The target was cysteine proteinase inhibitor 1 from Actinidia chinensis var. chinensis.

Target sequence: GRKRVAAGGWRPIENLNSAEVQDVAQFAVSEHNKQANDELQYQSVVRGYTQVVAGTNYRLVIAAKDGAVVGNYEAVVWDKPWMHFRNLTSFRKV

Starting binder sequence: DERIKEFKKSLKLLKKEAKKALEEGEFESIEEAKESMFENIKEGLKDLALFSDKEEIKKLIEEAAEIIAEVPGDDEELKKKAIKKLYKEVFQ

Computed backbone of the complex, before any changes:
């Protein structure tokens, strides 16, 4: 496979229901709503990957409602627990 | 202190992931894996230096250098070089 840059590649998340994954996903939707003046309603994590960097990069596909319609959205979040820091680096409908 | 505890957990994860990536052929060389580990560790230490005193960071540098040195096997000379480089780059 192709060479990866970080301390490892993107690894599938085994437990999508963990408190940590759920919390990051809820943050992503909430932060997107604030930044884009949107009103998506978080539903669930459809699938996701983590990448070890300084902290953790999450790449999550999130199910969220836009009114009555459920859509899938890809979010990338950088989490540094030692800083109590999270940053939504991208968010797009997929 | 809780920040240091969380960072140490990240160091253990970093070591595990780097070893896994090497085993799976995701790095082209051991040197590439170590460079990746170094950059991740440096970023975290710079963050912590904003909240921790220099002696605490110096201890973390030693622990982190040991983790870097363990990925192929123990290399005391590499550990010493990693300590010196981290000290320079984190504090400058």
């Amino acid at each position: 496979g192709r060479k990866r840059v970080a301390a490892g590649g993107w690894r599938p998340i085994e437990n999508l229901n963990s408190a940590e994954v759920q919390d990051v996903a809820q943050f992503a939707v909430s932060e997107h709503n604030k930044q884009a003046n949107d009103e998506l309603q978080y539903q669930s994590v459809v699938r996701g990957y983590t990448q070890v960097v300084a902290g953790t990069n999450y790449r999550l596909v999130i199910a969220a409602k836009d009114g009555a319609v459920v859509g899938n959205y890809e979010a990338v979040v950088w989490d540094k627990p030692w800083m109590h820091f999270r940053n939504l680096t991208s968010f797009r409908k997929v | 202190d809780e920040r240091i505890k969380e960072f140490k957990k990240s160091l253990k994860l970093l070591k595990k992931e780097a070893k896994k990536a090497l085993e799976e052929g995701e790095f082209e060389s051991i040197e590439e894996a170590k460079e990746s580990m170094f950059e991740n560790i440096k970023e975290g230490l710079k963050d912590l230096a904003l909240f921790s005193d220099k002696e605490e960071i110096k201890k973390l540098i030693e622990e982190a250098a040991e983790i870097i040195a363990e990925v192929p096997g123990d290399d005391e000379e590499l550990k010493k070089k990693a300590i010196k480089k981290l000290y320079k780059e984190v504090f400058q």

Structures and outcomes alike were computed rather than measured, with each effect read from a comparison of predicted interfaces.

## Variant 1: Ser36Met

The swap Ser36Met, in the binder's second helix, was expected to make no difference. The starting design could not be placed reliably on the target, and a long, flexible, nonpolar side chain did not change that. The start remained the baseline.

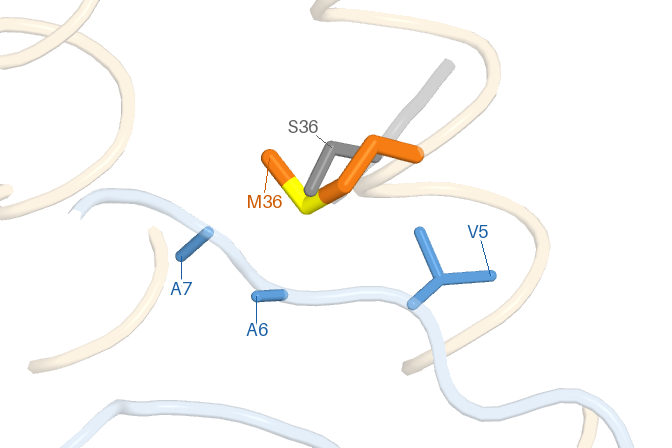
Ser36Met, with the old side chain in gray, the new one in orange and target Val5, Ala6 and Ala7 in blue. The close-ups each come from a single predicted structure, whose polar contacts are dashed; some don't hold up in repeat predictions, and the text doesn't count them.

## Variant 2: Ser36Leu and Asp47Met

Together, Ser36Leu and Asp47Met were expected neither to help nor to hurt. Both made the second helix more hydrophobic, but the binder's position stayed uncertain, leaving no contacts to compare. Neither swap was kept.

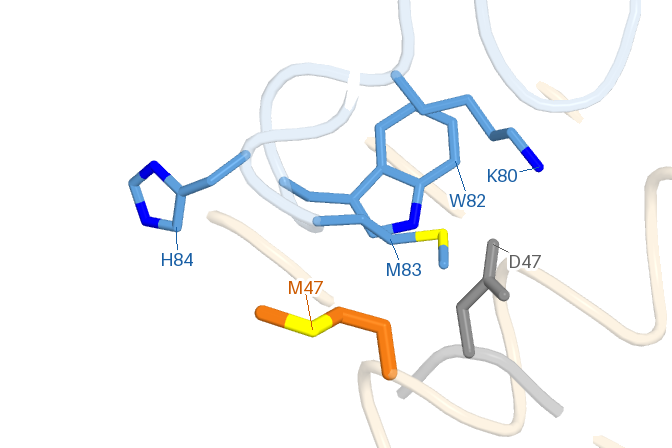
Asp47Met, shown with target Lys80, Trp82, Met83 and His84.

## Variant 3: Arg3Leu and Lys20Asp

In the first helix, Arg3Leu and Lys20Asp were expected to leave the design as poor as before. Removing two positive charges and adding a negative one produced no credible binding arrangement, so the baseline stood.

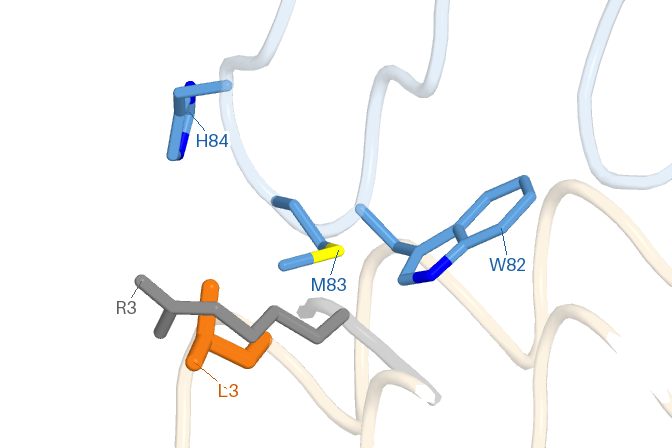
Arg3Leu beside target Trp82, Met83 and His84.

## Variant 4: Asn40Gln

From Asn40Gln, in the second helix, no change was expected. The swap preserved the amide and extended its reach by one carbon, yet the binder still had no well-defined place on the target. It was dropped.

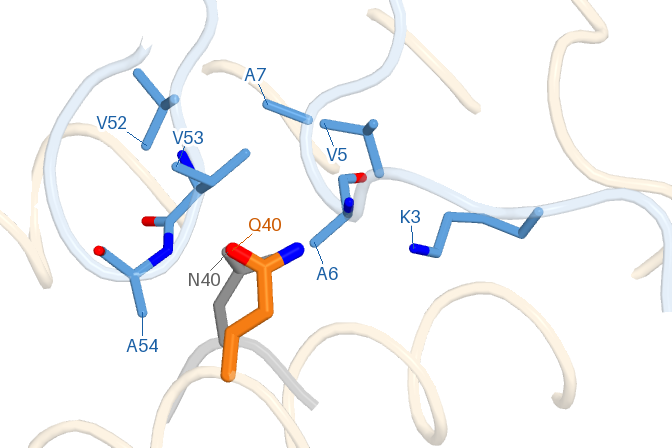
Asn40Gln among target residues including Val5 to Ala7 and Val52 to Ala54.

## Variant 5: Ser36Thr

Ser36Thr was expected to help. The binder now settled into a defined position, with its Thr36 resting against Ala7 in the target's N-terminal loop.

Threonine keeps serine's hydroxyl and adds a methyl group close to the backbone, which may have suited the small nonpolar surface of alanine. Hydrophobicity alone was an unlikely explanation, since methionine had brought nothing here, nor had leucine as part of a pair. This variant became the baseline.

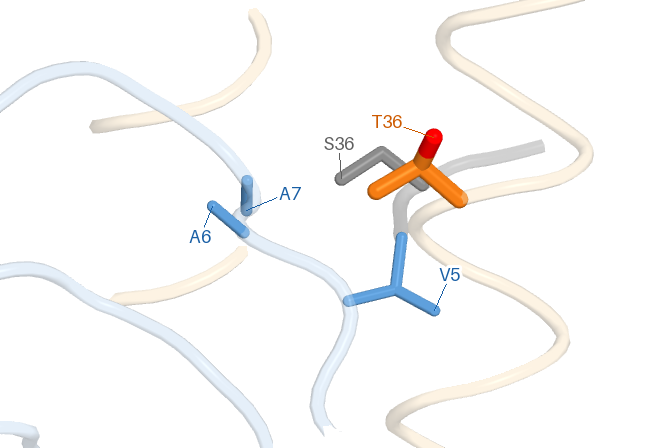
Ser36Thr next to target Val5, Ala6 and Ala7.

## Variant 6: Glu17Asp and Gly44Ala

The pairing of Glu17Asp in the first helix with Gly44Ala in the second was expected to hurt badly. In the baseline, binder Glu17 formed a salt bridge with target Arg11 and lay against target Val52, while binder Gly44 just grazed target Trp82. After the swaps, the binder could no longer be placed with confidence.

The shorter aspartate may have fallen short of the arginine, or the new methyl group may have crowded the tryptophan. The two effects could not be separated, and both swaps were discarded.

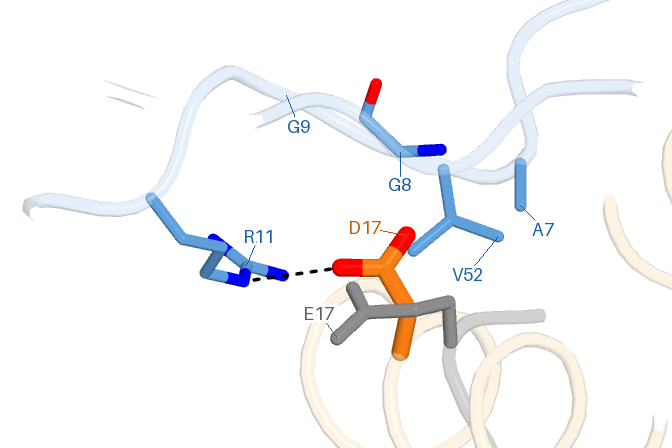
Glu17Asp with target Ala7, Gly8, Gly9, Arg11 and Val52.

## Variant 7: Leu50Lys

Leu50Lys, in the second helix, was expected to be roughly neutral. Neither side chain made lasting contact with the target, which probably explained why a charge was tolerated. Elsewhere, binder Leu14 met target Val52, and binder Glu43 traded its contact with target Trp78 for packing and a salt bridge with target Arg2. These shifts gave no clear benefit, and the baseline kept leucine.

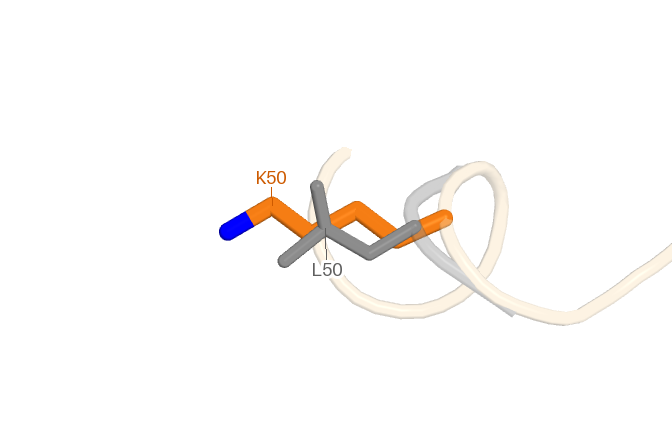
Leu50Lys, with no target residue near enough to be drawn.

## Variant 8: Ala21Ser

In the first helix, Ala21Ser was expected to help. The alanine had only brushed target Ala7, Gly8 and Arg11, whereas the serine made hydrogen bonds to the backbone of target Ala7 and to target Arg11. Binder Leu14 also came to rest on target Val52.

A loop of small residues leaves backbone groups accessible, and a hydroxyl probably took advantage of that while adding little bulk. Ser21 joined Thr36 in the baseline.

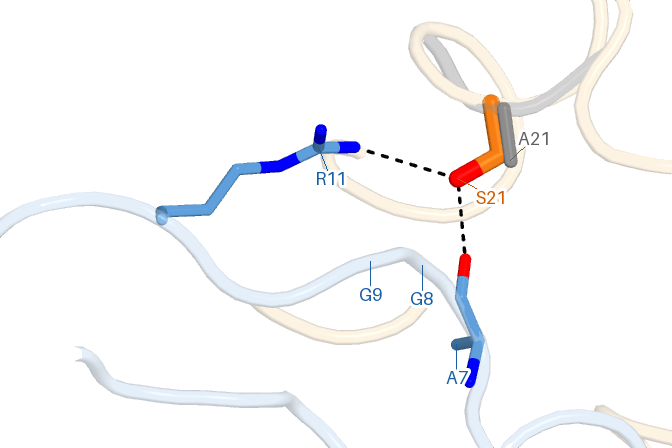
Ala21Ser alongside target Ala7, Gly8, Gly9 and Arg11.

## Variant 9: Arg3Ala and Thr36Gln

Combined, Arg3Ala and Thr36Gln were expected to hurt severely. Binder Arg3 had leaned on target Trp82, and binder Thr36 on target Val5 and Ala7. With both replaced, no dependable complex emerged.

Alanine lacks arginine's reach toward an aromatic ring, and glutamine brought a long polar side chain to a position that had faced nonpolar ones. Either change could have been responsible, and neither was carried forward.

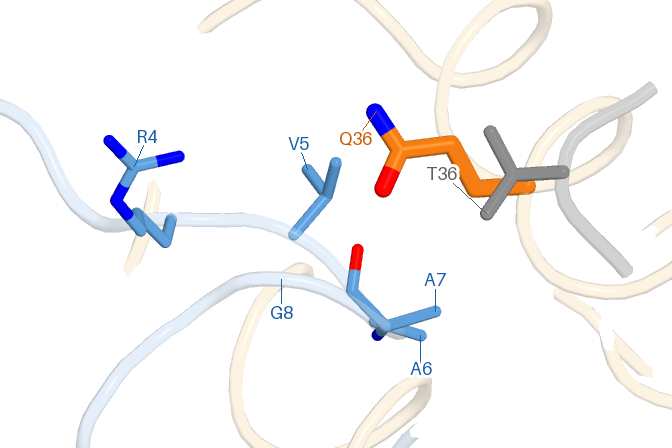
Thr36Gln and the target stretch from Arg4 to Gly8.

## Variant 10: Glu6Phe

Glu6Phe, in the first helix, was expected to hurt a great deal. The glutamate had lain against target Pro81 and Trp82, and with phenylalanine the binder's placement became unreliable.

Aromatic rings often pair well with proline and tryptophan, but this spot may have needed a slender, flexible side chain with a tip that could stay in water. The baseline was unchanged.

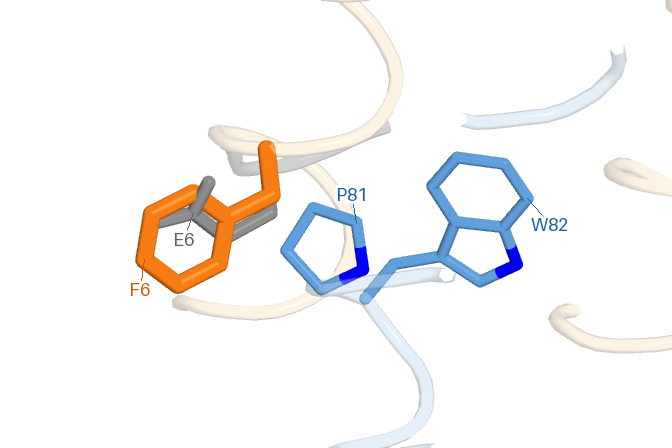
Glu6Phe near target Pro81 and Trp82.

## Variant 11: Glu17Val

The single swap Glu17Val was expected to hurt. Valine preserved the packing against target Ala7 and Val52 but could not form the salt bridge to target Arg11. Binder Leu14 also lost touch with target Val52.

A new contact between binder Glu39 and target Val5 did not compensate, nor did the end of a close like-charge approach between binder Lys20 and target Arg11. This suggested that the glutamate's charge mattered beyond its packing, and the baseline retained it.

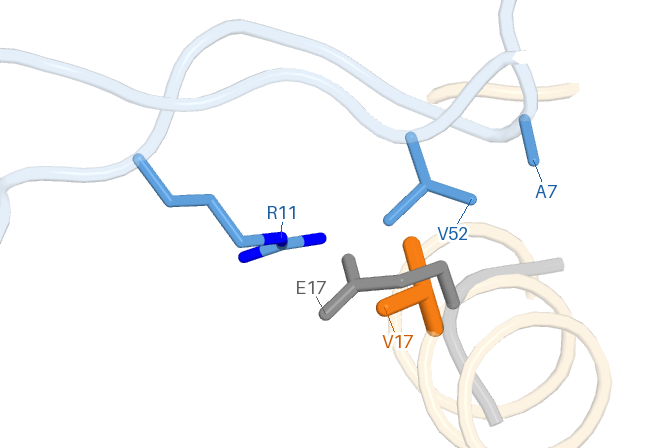
Glu17Val with target Ala7, Arg11 and Val52.

## Variant 12: Glu6Lys and Thr36Phe

Together, Glu6Lys and Thr36Phe were expected to help greatly. Binder Lys6 lay against target Pro81 and Trp82, as the glutamate had. Binder Phe36 kept threonine's contacts with target Val5 and Ala7 and added target Ala6, Gly8 and Val52.

Elsewhere, binder Glu17 and Asn40 gained hydrogen bonds to the backbone of target Gly9 and Ala6, respectively, and binder Glu32 met target Val5. Binder Ser21 and Glu26 gave up their respective hydrogen bonds to the backbone of target Ala7 and Gly9, and binder Phe27 left target Ala7.

The broad, rigid ring plausibly spanned the target's loop and nearby strand in a way that methionine and leucine could not. Still, neither swap was tried alone, so the charge reversal may also have contributed. Both entered the baseline.

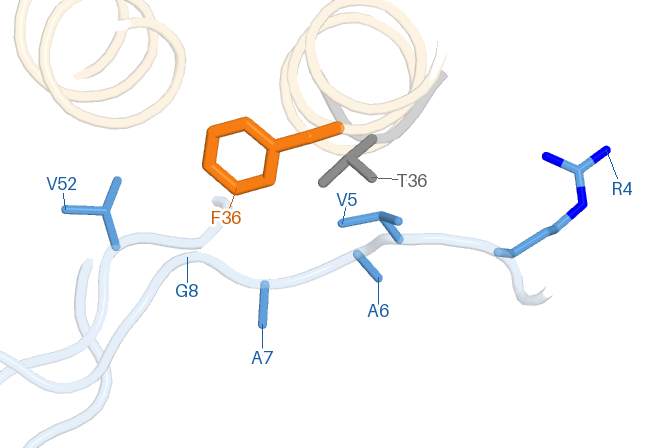
Thr36Phe amid target Arg4 to Gly8 and Val52.

## Variant 13: Glu35Leu

Glu35Leu, in the second helix, was expected to hurt sharply. The glutamate had formed salt bridges with target Arg2 and Arg4, and without it the binder had no convincing position. Leucine offered those arginines no opposite charge, which probably removed an anchor for the target's N-terminal loop. The swap was rejected.

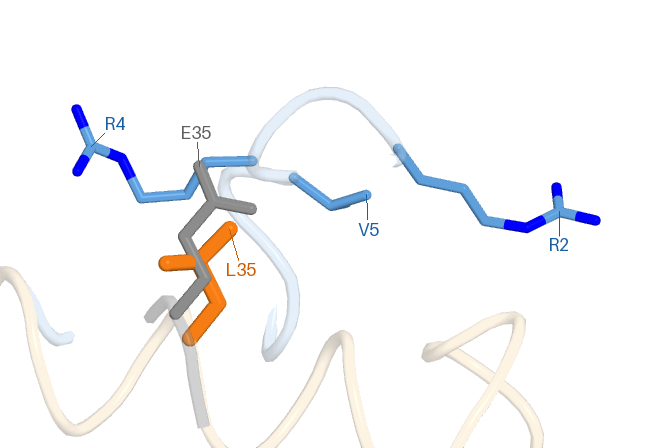
Glu35Leu beside target Arg2, Arg4 and Val5.

## Variant 14: Glu31Asp and Glu43Tyr

Two swaps in the second helix, Glu31Asp and Glu43Tyr, were expected to hurt heavily. Binder Glu31 had no consistent partner on the target, while binder Glu43 had rested on target Ala54 and Trp78 and made a salt bridge with target Lys80. The variant yielded no trustworthy arrangement.

Replacing that bridging acid with a bulky, neutral ring seemed the likelier cause. However, aspartate is less favorable in helices than glutamate and could not be ruled out. Neither swap was kept.

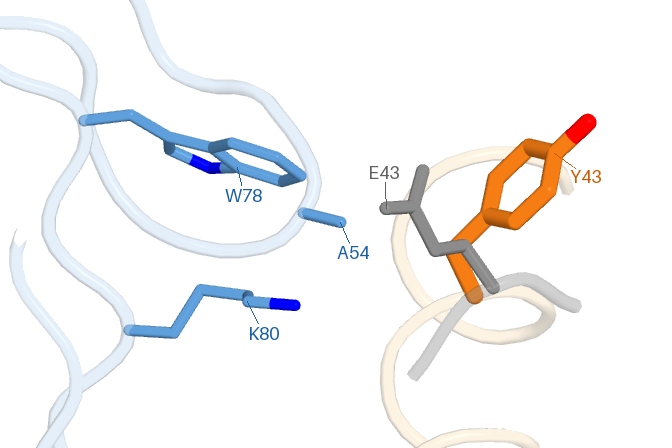
Glu43Tyr with target Ala54, Trp78 and Lys80.

## Variant 15: Glu35Trp and Gly44Phe

Glu35Trp with Gly44Phe, both in the second helix, was expected to hurt by a wide margin. Binder Glu35 had paired with target Arg2 and Arg4, and binder Gly44 had only skimmed target Trp82. With the two aromatic residues, the binder's location became uncertain.

Tryptophan can stack against arginine but cannot supply a salt bridge, and phenylalanine may not have fitted where glycine had been. The loss could not be assigned to one swap, and the baseline stayed as it was.

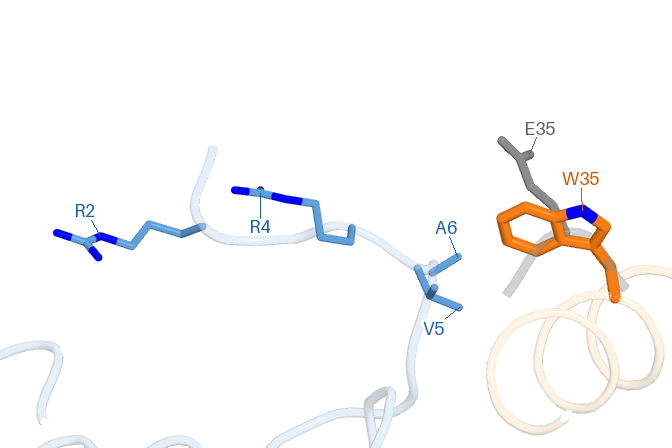
Glu35Trp near target Arg2, Arg4, Val5 and Ala6.

## The resulting design

The best design was variant 12, which differed from the start by Glu6Lys, Ala21Ser and Ser36Phe. It was predicted to be far better than the starting binder, although confidence in its interface was only moderate.

Final binder sequence: DERIKKFKKSLKLLKKEAKKSLEEGEFESIEEAKEFMFENIKEGLKDLALFSDKEEIKKLIEEAAEIIAEVPGDDEELKKKAIKKLYKEVFQ

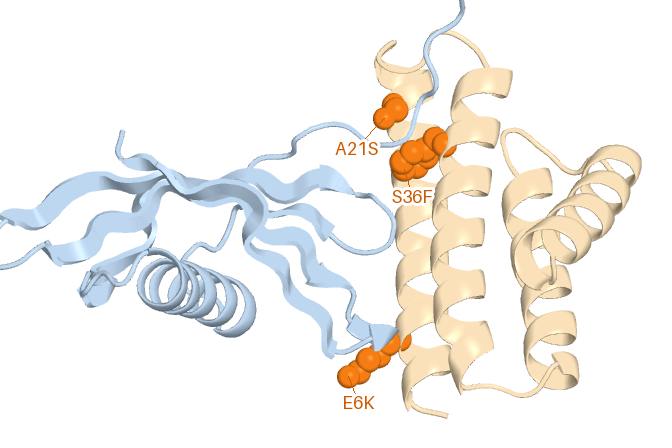
The whole final complex, with the target in pale blue, the binder in pale orange and the side chains that differ from the start as orange spheres.

## What the predictions favored

Along the target's N-terminal loop, the predictions favored nonpolar packing flanked by acids. Phenylalanine at binder position 36, tested only together with Lys6, covered target Val5 to Gly8 and reached target Val52. Glutamate was preferred at binder position 35, facing target Arg2 and Arg4, and at position 17, facing target Arg11. A small hydroxyl side chain at position 21 added a hydrogen bond to that same arginine.

Around target Trp82, the modelled interface drew on binder Arg3, Lys6, Phe7, Ser10, Asp47 and Leu48, with position 6 accepting a flexible side chain of either charge. Binder Glu43 and Asp47 paired with target Lys80, and binder Asn40 bonded to the backbone of target Ala6 and Ala54. Most of these roles were inferred from contacts rather than isolated by swaps.

The changes most clearly disfavored were trading the binder's acid at position 17 or 35 for a hydrophobic residue and placing phenylalanine at position 6. On the weaker evidence of paired swaps, the predictions also argued against shortening binder Arg3 or Glu17, putting glutamine at 36 or tyrosine at 43, and enlarging binder Gly44.